Editing a nanobody against a toprim domain-containing protein

The target is a toprim domain-containing protein from the Rhizobium/Agrobacterium group.

Target sequence: MLFRFGAIDALRLCVTEAAIDAMSLAAFEGLREGSLYLSTGGGWSPNTEAAIRRRAVRLGTQLVAATDANIQGETFASRLRDIADEAGCDWLRLTPPADDWNDALRAREAEKKQRENVGRRGLPHARRSRQG

Starting nanobody, numbered sequentially along the chain: QVQLVESGGGLVQAGGSLRLSCGASGTISGIDNMGWYRQASGKQRELVASINSRGKTRYADSVKGRFTISRDNAKNTVYLQMNSLKPEDTAVYYCKANVAEGYDSGEYWGQGTQVTVSS

Structure prediction before any mutation:
Amino acid sequence: MLFRFGAIDALRLCVTEAAIDAMSLAAFEGLREGSLYLSTGGGWSPNTEAAIRRRAVRLGTQLVAATDANIQGETFASRLRDIADEAGCDWLRLTPPADDWNDALRAREAEKKQRENVGRRGLPHARRSRQG
Amino acid sequence: QVQLVESGGGLVQAGGSLRLSCGASGTISGIDNMGWYRQASGKQRELVASINSRGKTRYADSVKGRFTISRDNAKNTVYLQMNSLKPEDTAVYYCKANVAEGYDSGEYWGQGTQVTVSS
């Protein structure tokens, strides 16, 4: 069984390479409505391909190739494009802004944490006792 | 930036025909899938027909055998020939283009064209 979560009848199918990347993409996007997030499990098996093809044949499907930003990720994205071409559905390449979606999410969270720390130090030693 | 312009809608009697056209303009490289959706009053928008850059077509069951989608890749234009029209085909028809990669990737929609089929 493919790792998946989101809206079960979704037409936006986001394909990642690992479960953590599927979860990280969903977090990065704020759990976008109408999306199902999938993971290939690090490889490309006949079962993976069949599961994706079965979903791609529904009218209005969009296959989102959210695989890693590297040679293997582009290879998987190209295979997804072949599936979309055969099924007649949309294909979209959604490349993570880091090596993978987990790295992208971690980098954003680290930047957010740094901004919060700078904000605390950058606050004037404002008088917490200032009343209204 | 991709802009889509539909034309060819109108009022037609049942059993008649209409041909819709949708041209894409702007800085366009890599329009992949194009298609037509329709939205009848009080209903959700639904895919009517789509065609990809290799000519693979898809049709809603309700229009198979009556509607034909085609495209001219050189003009980035998609056409919908609608024959044997029925009152149930009355809707606003929207053109959609999918740009698969690049800075302008995403879905693009026309403003829609009204098709009204009288009995």

Every structure and binding outcome here is a computed prediction, and none has been measured in an experiment.

Would the V99I mutant be predicted to engage the target better than the starting design, our first baseline? No, the baseline is predicted to bind better. Val99, in the binder's CDR3 loop, only grazes the target's Leu92. Isoleucine adds a single carbon, yet the mutant cannot be placed on the target with confidence. So light a contact does not explain the loss, though valine may help set the shape of the loop. Val99 stays.

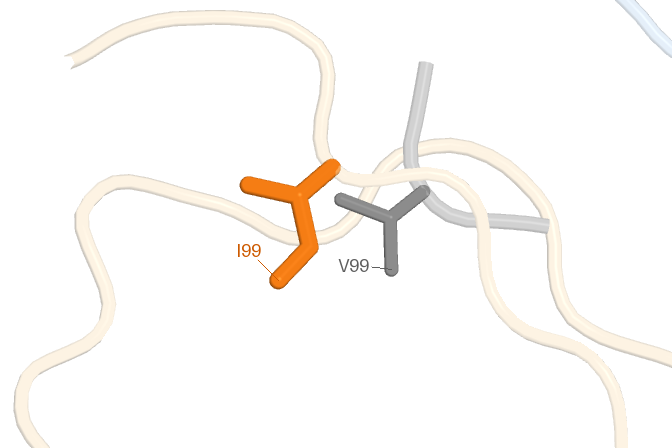
Close-up of V99I, with the old side chain in gray and the new one in orange; target residues, blue in these close-ups, are too far away to be drawn here. Dashes in these pictures mark polar contacts in a single prediction; a bond that most other predictions lack is treated as absent in the text.

Would the S53I mutant be expected to bind less well than the baseline? No, it is expected to bind better. Position 53 lies in the binder's CDR2, and neither serine nor isoleucine keeps up a contact with the target, so the contacts do not account for the gain. A branched, hydrophobic side chain might steady the loop, but that is conjecture. S53I is carried forward in the new baseline.

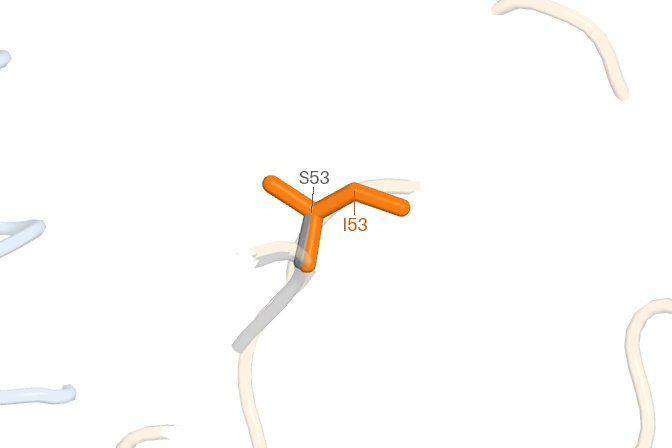
Close-up of S53I, with no target residue near enough to be drawn.

Does A100Y make the binder stickier in the model? No, it is predicted to be far less sticky. Ala100 in CDR3 rests against the target's Trp91, and its backbone forms a hydrogen bond with the backbone of the target's Arg93. Tyrosine touches Trp91 and Arg81 but lacks that bond. Next door, the binder's Glu101 loses its salt bridge to Arg81 and its contact with Trp91, while the binder's Asn98 trades packing against the target's Asp90 for a hydrogen bond to it. The large ring seems to unsettle this whole stretch of the loop, and Ala100 is kept.

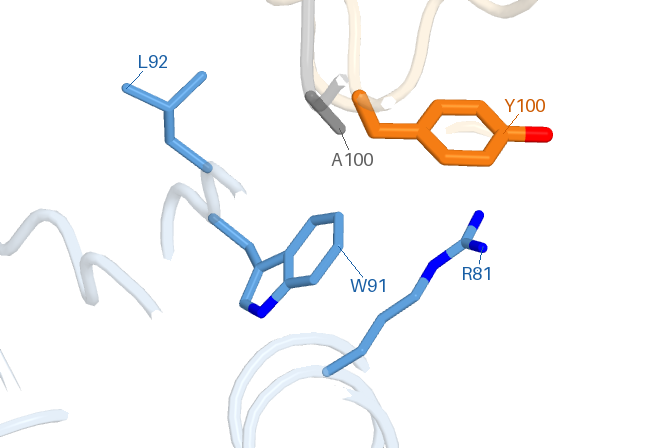
Close-up of A100Y with the target's Arg81, Trp91 and Leu92.

Would the N33K mutant be preferred over the baseline for predicted binding? No, the baseline is favored by a wide margin. Asn33 in CDR1 lies against the target's Asp90 and hydrogen-bonds to it. Lysine could in principle pair with that acid, but the mutant finds no reliable binding position. The site probably suits a short, neutral amide better than a long, charged chain, especially as the binder's Lys96 already forms a salt bridge with Asp90. The edit is dropped.

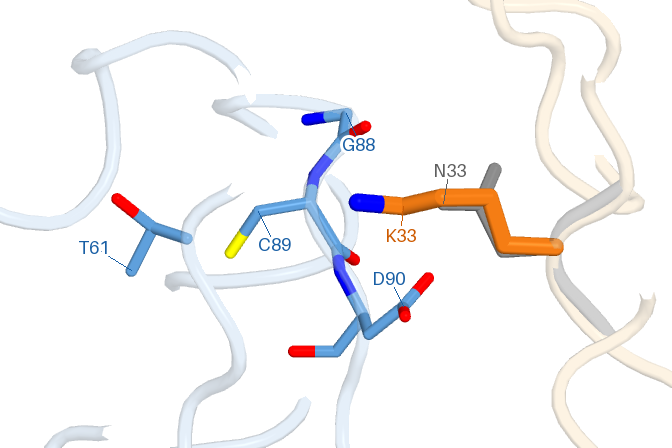
Close-up of N33K, laid onto the baseline's pose, with the target's Thr61, Gly88, Cys89 and Asp90.

Would the S50V mutant be predicted to bind less well than the baseline? Yes, much less well. Ser50 in the binder's CDR2 just brushes the target's Gly88, and with valine there the model cannot settle on how the proteins meet. Glycine has no side chain, so the binder can approach the target's backbone closely at this spot. Valine may be too wide for the gap, or the serine hydroxyl may be needed within the binder. Ser50 remains.

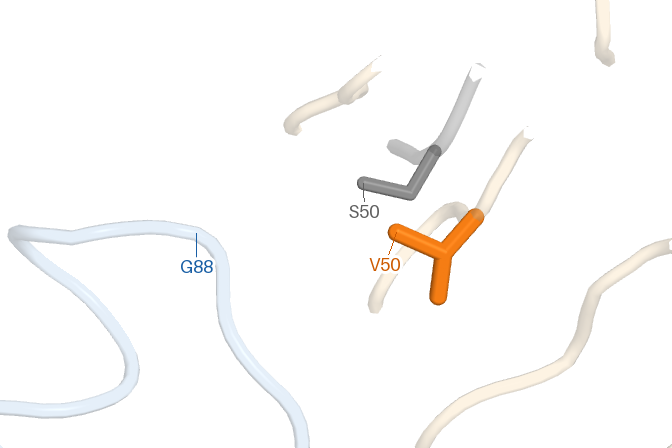
Close-up of S50V with the target's Gly88.

Is E101R predicted to make the binder stickier? Yes, stickier. Glu101 in CDR3 forms a salt bridge with the target's Arg81 and leans on its Trp91. Arginine reverses the charge and pairs with the target's Glu74 instead, while lying against both Trp91 and Arg93. The binder's Asn33 also gains a hydrogen bond to the backbone of the target's Cys89. This patch of the target offers both charges, and the longer side chain's new pairing and broader packing apparently outweigh the nearby positive charge of Arg93. E101R joins S53I in the baseline.

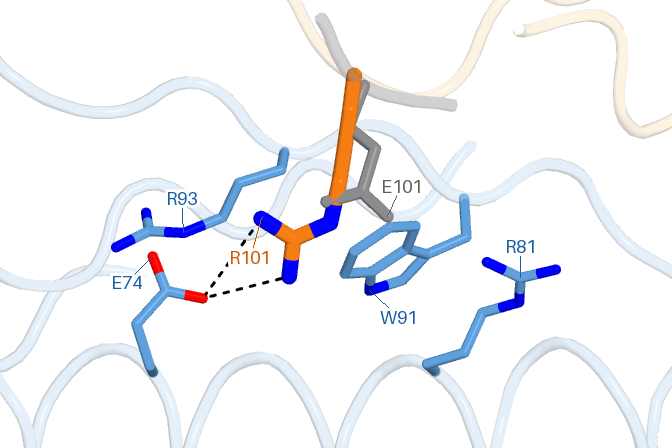
Close-up of E101R with the target's Glu74, Arg81, Trp91 and Arg93.

Would the model prefer the N98I mutant over the baseline for engaging the target? Yes, it is predicted to bind better. Asn98 in CDR3 sits against the target's Asp90 and hydrogen-bonds to the backbone of Trp91. Isoleucine cannot make that bond, but it stays against Asp90 and adds contact with Leu92 on the same target strand. The binder's Glu107 also picks up a hydrogen bond to the target's Gln62. A hydrophobic side chain beside a leucine plausibly repays the lost polar contact. The baseline now carries S53I, E101R and N98I.

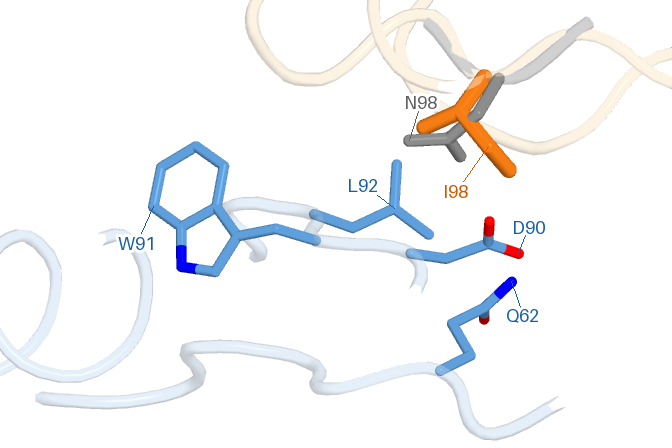
Close-up of N98I with the target's Gln62, Asp90, Trp91 and Leu92.

Would the N33E mutant be expected to bind less well than the baseline? Yes, it is expected to bind far less well. The edit replaces the binder's amide, which hydrogen-bonds to the target's Asp90, with an acid, and the placement of the binder becomes uncertain. Repulsion between the acids may contribute, but lysine also fared badly here. The reading that fits both mutants is that this position needs asparagine's compact size and neutral hydrogen bonding. Asn33 is retained.

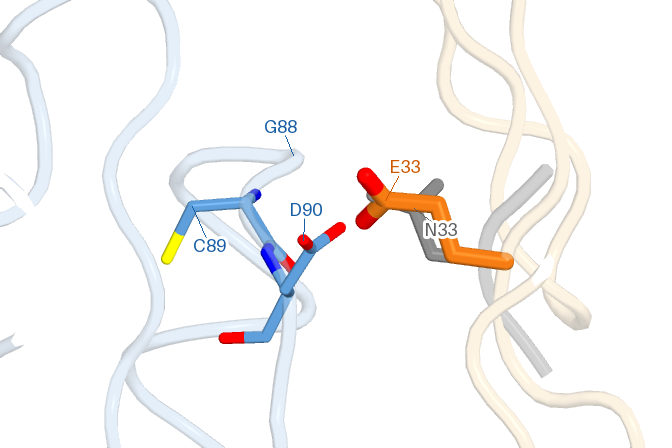
Close-up of N33E, laid onto the baseline's pose, with the target's Gly88, Cys89 and Asp90.

Does R54Y make the modelled binder stickier to the target? No, much less sticky. Arg54 in CDR2 forms a salt bridge with Asp85 on a target helix. Tyrosine has no positive charge to offer and makes no lasting contact. The binder shifts on the target, and its Lys56 loses a hydrogen bond to the backbone of the target's Glu86. The salt bridge likely helps hold CDR2 in place along this acidic stretch. The baseline keeps Arg54.

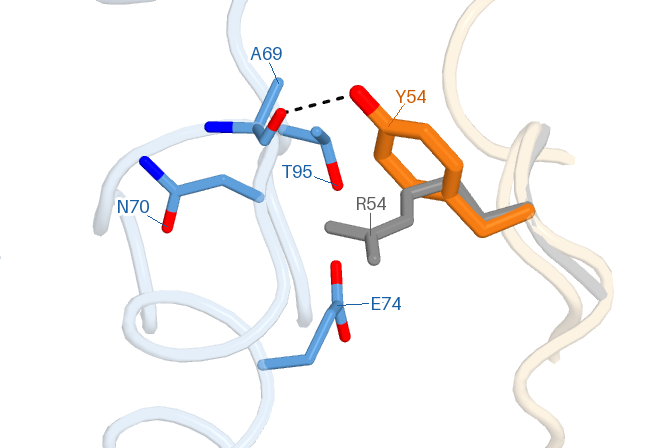
Close-up of R54Y, with the old binder laid onto the new pose, showing the target's Ala69, Asn70, Glu74 and Thr95.

Would the D32F mutant be favored over the baseline in the prediction? No, the baseline is predicted to bind far better. Asp32 in CDR1 started out near the like charge of the target's Asp85, but in the current baseline it forms a salt bridge with the target's Arg81. With phenylalanine, no dependable arrangement of the complex emerges. The edit both removes a charge and puts a bulky ring into polar surroundings, and this mutant alone cannot separate those effects. It is set aside.

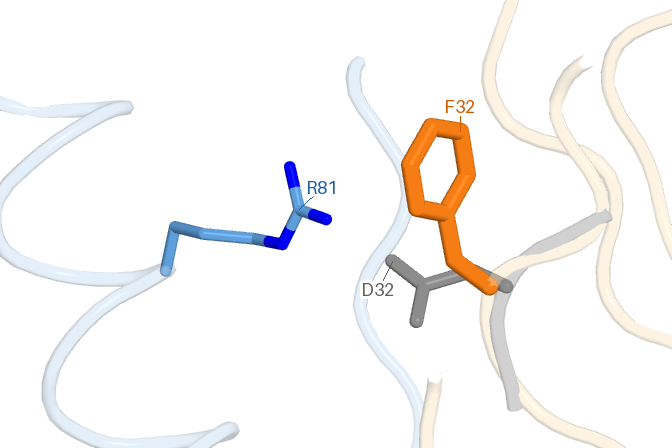
Close-up of D32F, laid onto the baseline's pose, with the target's Arg81.

Would the I98P mutant be predicted to bind less well than the baseline? Yes, by a large margin. Proline touches the same target residues as isoleucine, Asp90 and Leu92, but the contacts around it change. The binder's Ala100 loses its contact with the target's Trp91 and its backbone bond to Arg93, and the binder's Lys56 loses its bond to Glu86. The binder's Tyr103 now meets the target's Phe28, Pro97 and Trp101, evidently without making up the difference. Proline restricts the backbone and probably bends CDR3 away from its pairing with the target strand. Ile98 stays.

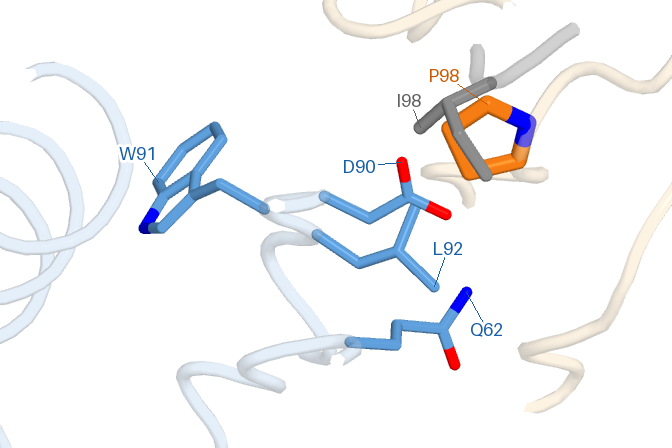
Close-up of I98P with the target's Gln62, Asp90, Trp91 and Leu92.

Is A100N expected to make the binder stickier? No, it is predicted to be about equally sticky. Where the binder's alanine touches the target's Trp91 and pairs with the backbone of Arg93, asparagine hydrogen-bonds to the backbone of both and lies against Trp91 and Leu92. In exchange, the binder's Arg101 loses its salt bridge to Glu74 and its contact with Trp91, and Lys56 loses its bond to Glu86. The gains and losses appear to cancel, which also suggests that none of those lost contacts is indispensable. The baseline is unchanged.

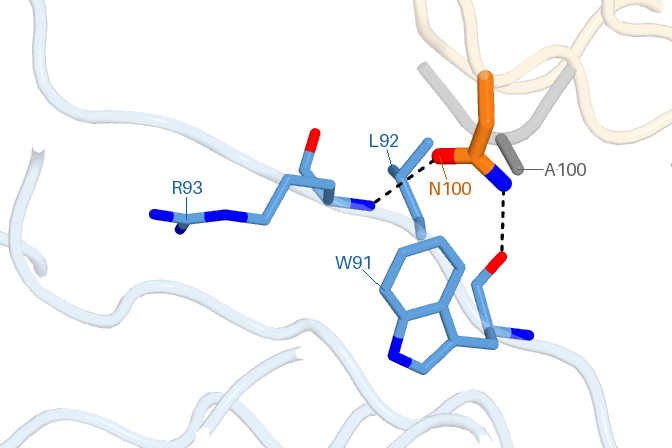
Close-up of A100N with the target's Trp91, Leu92 and Arg93.

Would the A100W mutant be preferred over the baseline for predicted binding? No, the baseline comes out ahead. Tryptophan keeps alanine's backbone bond to the target's Arg93 and its contact with Trp91, and it reaches Leu92 as well. However, the binder's Arg101 comes away from Trp91, and Lys56 again loses its bond to Glu86. Asparagine suffers those losses too at no net cost, so bulk without added hydrogen bonds is the likelier problem. Tyrosine, which also gave up the backbone bond, lost more heavily against an earlier baseline. Ala100 is kept.

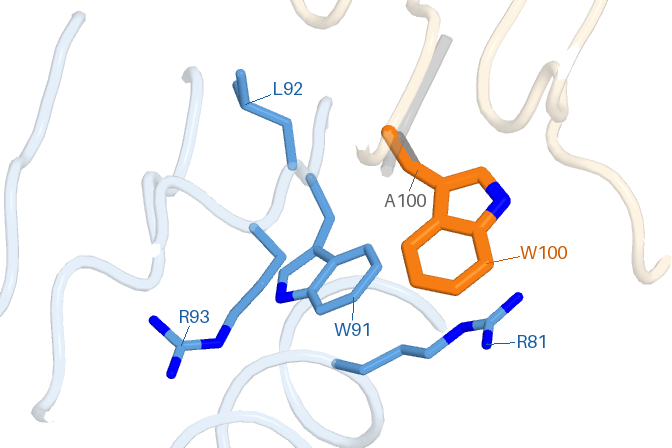
Close-up of A100W with the target's Arg81, Trp91, Leu92 and Arg93.

Would the E107S mutant be expected to bind less well than the baseline? Yes, far less well. Glu107 in CDR3 hydrogen-bonds to the target's Gln62, and serine does the same, so the contacts leave this large drop unexplained. Glutamate's length or charge may support the loop in a way that serine cannot. Glu107 remains in the baseline.

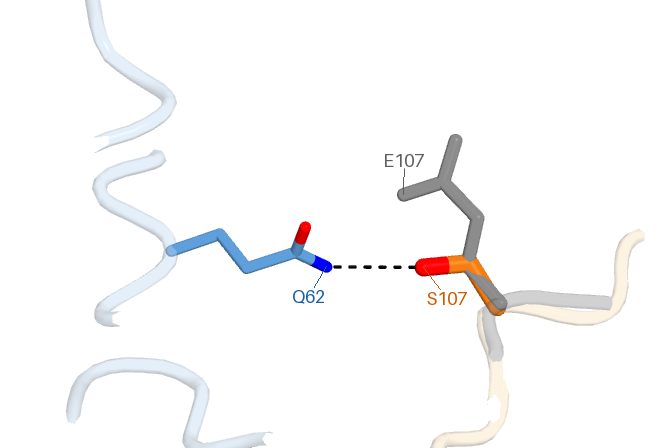
Close-up of E107S with the target's Gln62.

Does D32G make the binder stickier in the model? No, predicted binding is about the same. Glycine gives up the salt bridge between the binder's Asp32 and the target's Arg81 and makes no regular contact of its own. The binder's Arg101 also ends up near the like charge of Arg81. Since all this costs little, the salt bridge seems dispensable, and the setback with phenylalanine more likely comes from its bulky, hydrophobic ring. With nothing gained, the baseline keeps Asp32.

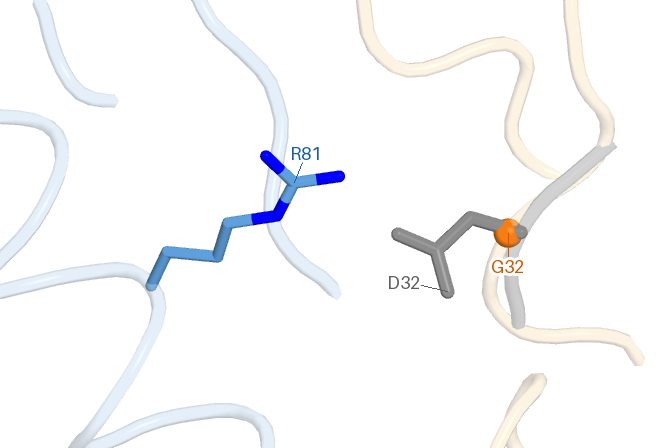
Close-up of D32G with the target's Arg81.

Would the V99T mutant be predicted to engage the target better than the baseline? No, the baseline is predicted to bind better. Threonine has nearly valine's shape, with a hydroxyl in place of a methyl group, and it loses the faint contact with the target's Leu92. Farther away, the binder's Asn33 no longer rests against Asp90, Arg54 loses its salt bridge to Asp85, and Lys56 loses its bond to Glu86. Since a slightly larger side chain and a more polar one both do worse, valine may be helping to position the binder's loops. Val99 stays.

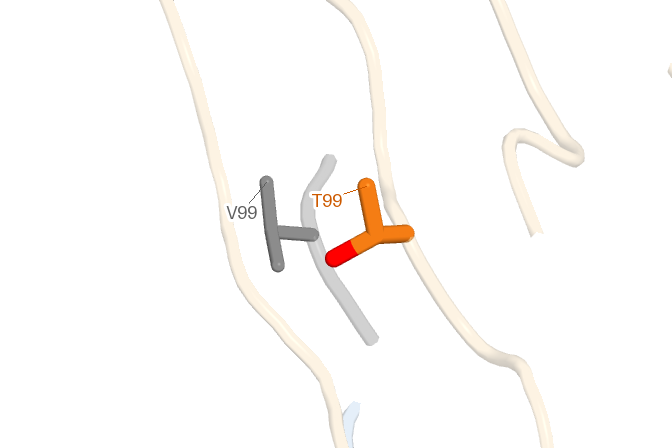
Close-up of V99T, with no target residue within drawing range.

The best design carries S53I, N98I and E101R. It is predicted to bind far better than the starting nanobody, and its interface is modelled with confidence.

Final sequence: QVQLVESGGGLVQAGGSLRLSCGASGTISGIDNMGWYRQASGKQRELVASINIRGKTRYADSVKGRFTISRDNAKNTVYLQMNSLKPEDTAVYYCKAIVARGYDSGEYWGQGTQVTVSS

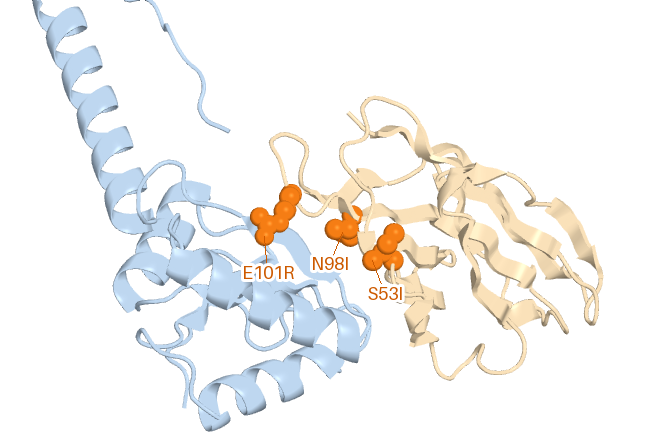
The whole final complex, with the target in pale blue, the binder in pale orange and the side chains that differ from the start as orange spheres.

The predictions favor a binder that lays CDR3 along the target strand from Asp90 to Arg93. The target's Asp90 is met by a short, neutral amide at binder position 33 and a positive charge from Lys96. Hydrophobic Ile98 covers Asp90 and Leu92, and a small residue at 100, alanine or asparagine, hydrogen-bonds to the strand's backbone. Arg101 is favored over glutamate beside the target's Glu74, Trp91 and Arg93.

In CDR2, the predictions favor the binder's positively charged Arg54 opposite the target's Asp85. The binder's Lys56, Arg58 and framework Leu47 cover the neighboring surface around the target's Val57, Leu59 and Glu86 to Gly88, though no edit tests them. The binder's Ser50, Ile53, Val99 and Glu107 are also preferred over the alternatives tried, for reasons their contacts do not settle, while position 32 accepts either aspartate or glycine.

The predictions disfavor aromatic rings at binder positions 32, 54 and 100, a long side chain of either charge at 33, and proline at 98. They also warn against even modest changes at 50 and 99, and against shortening Glu107 to serine.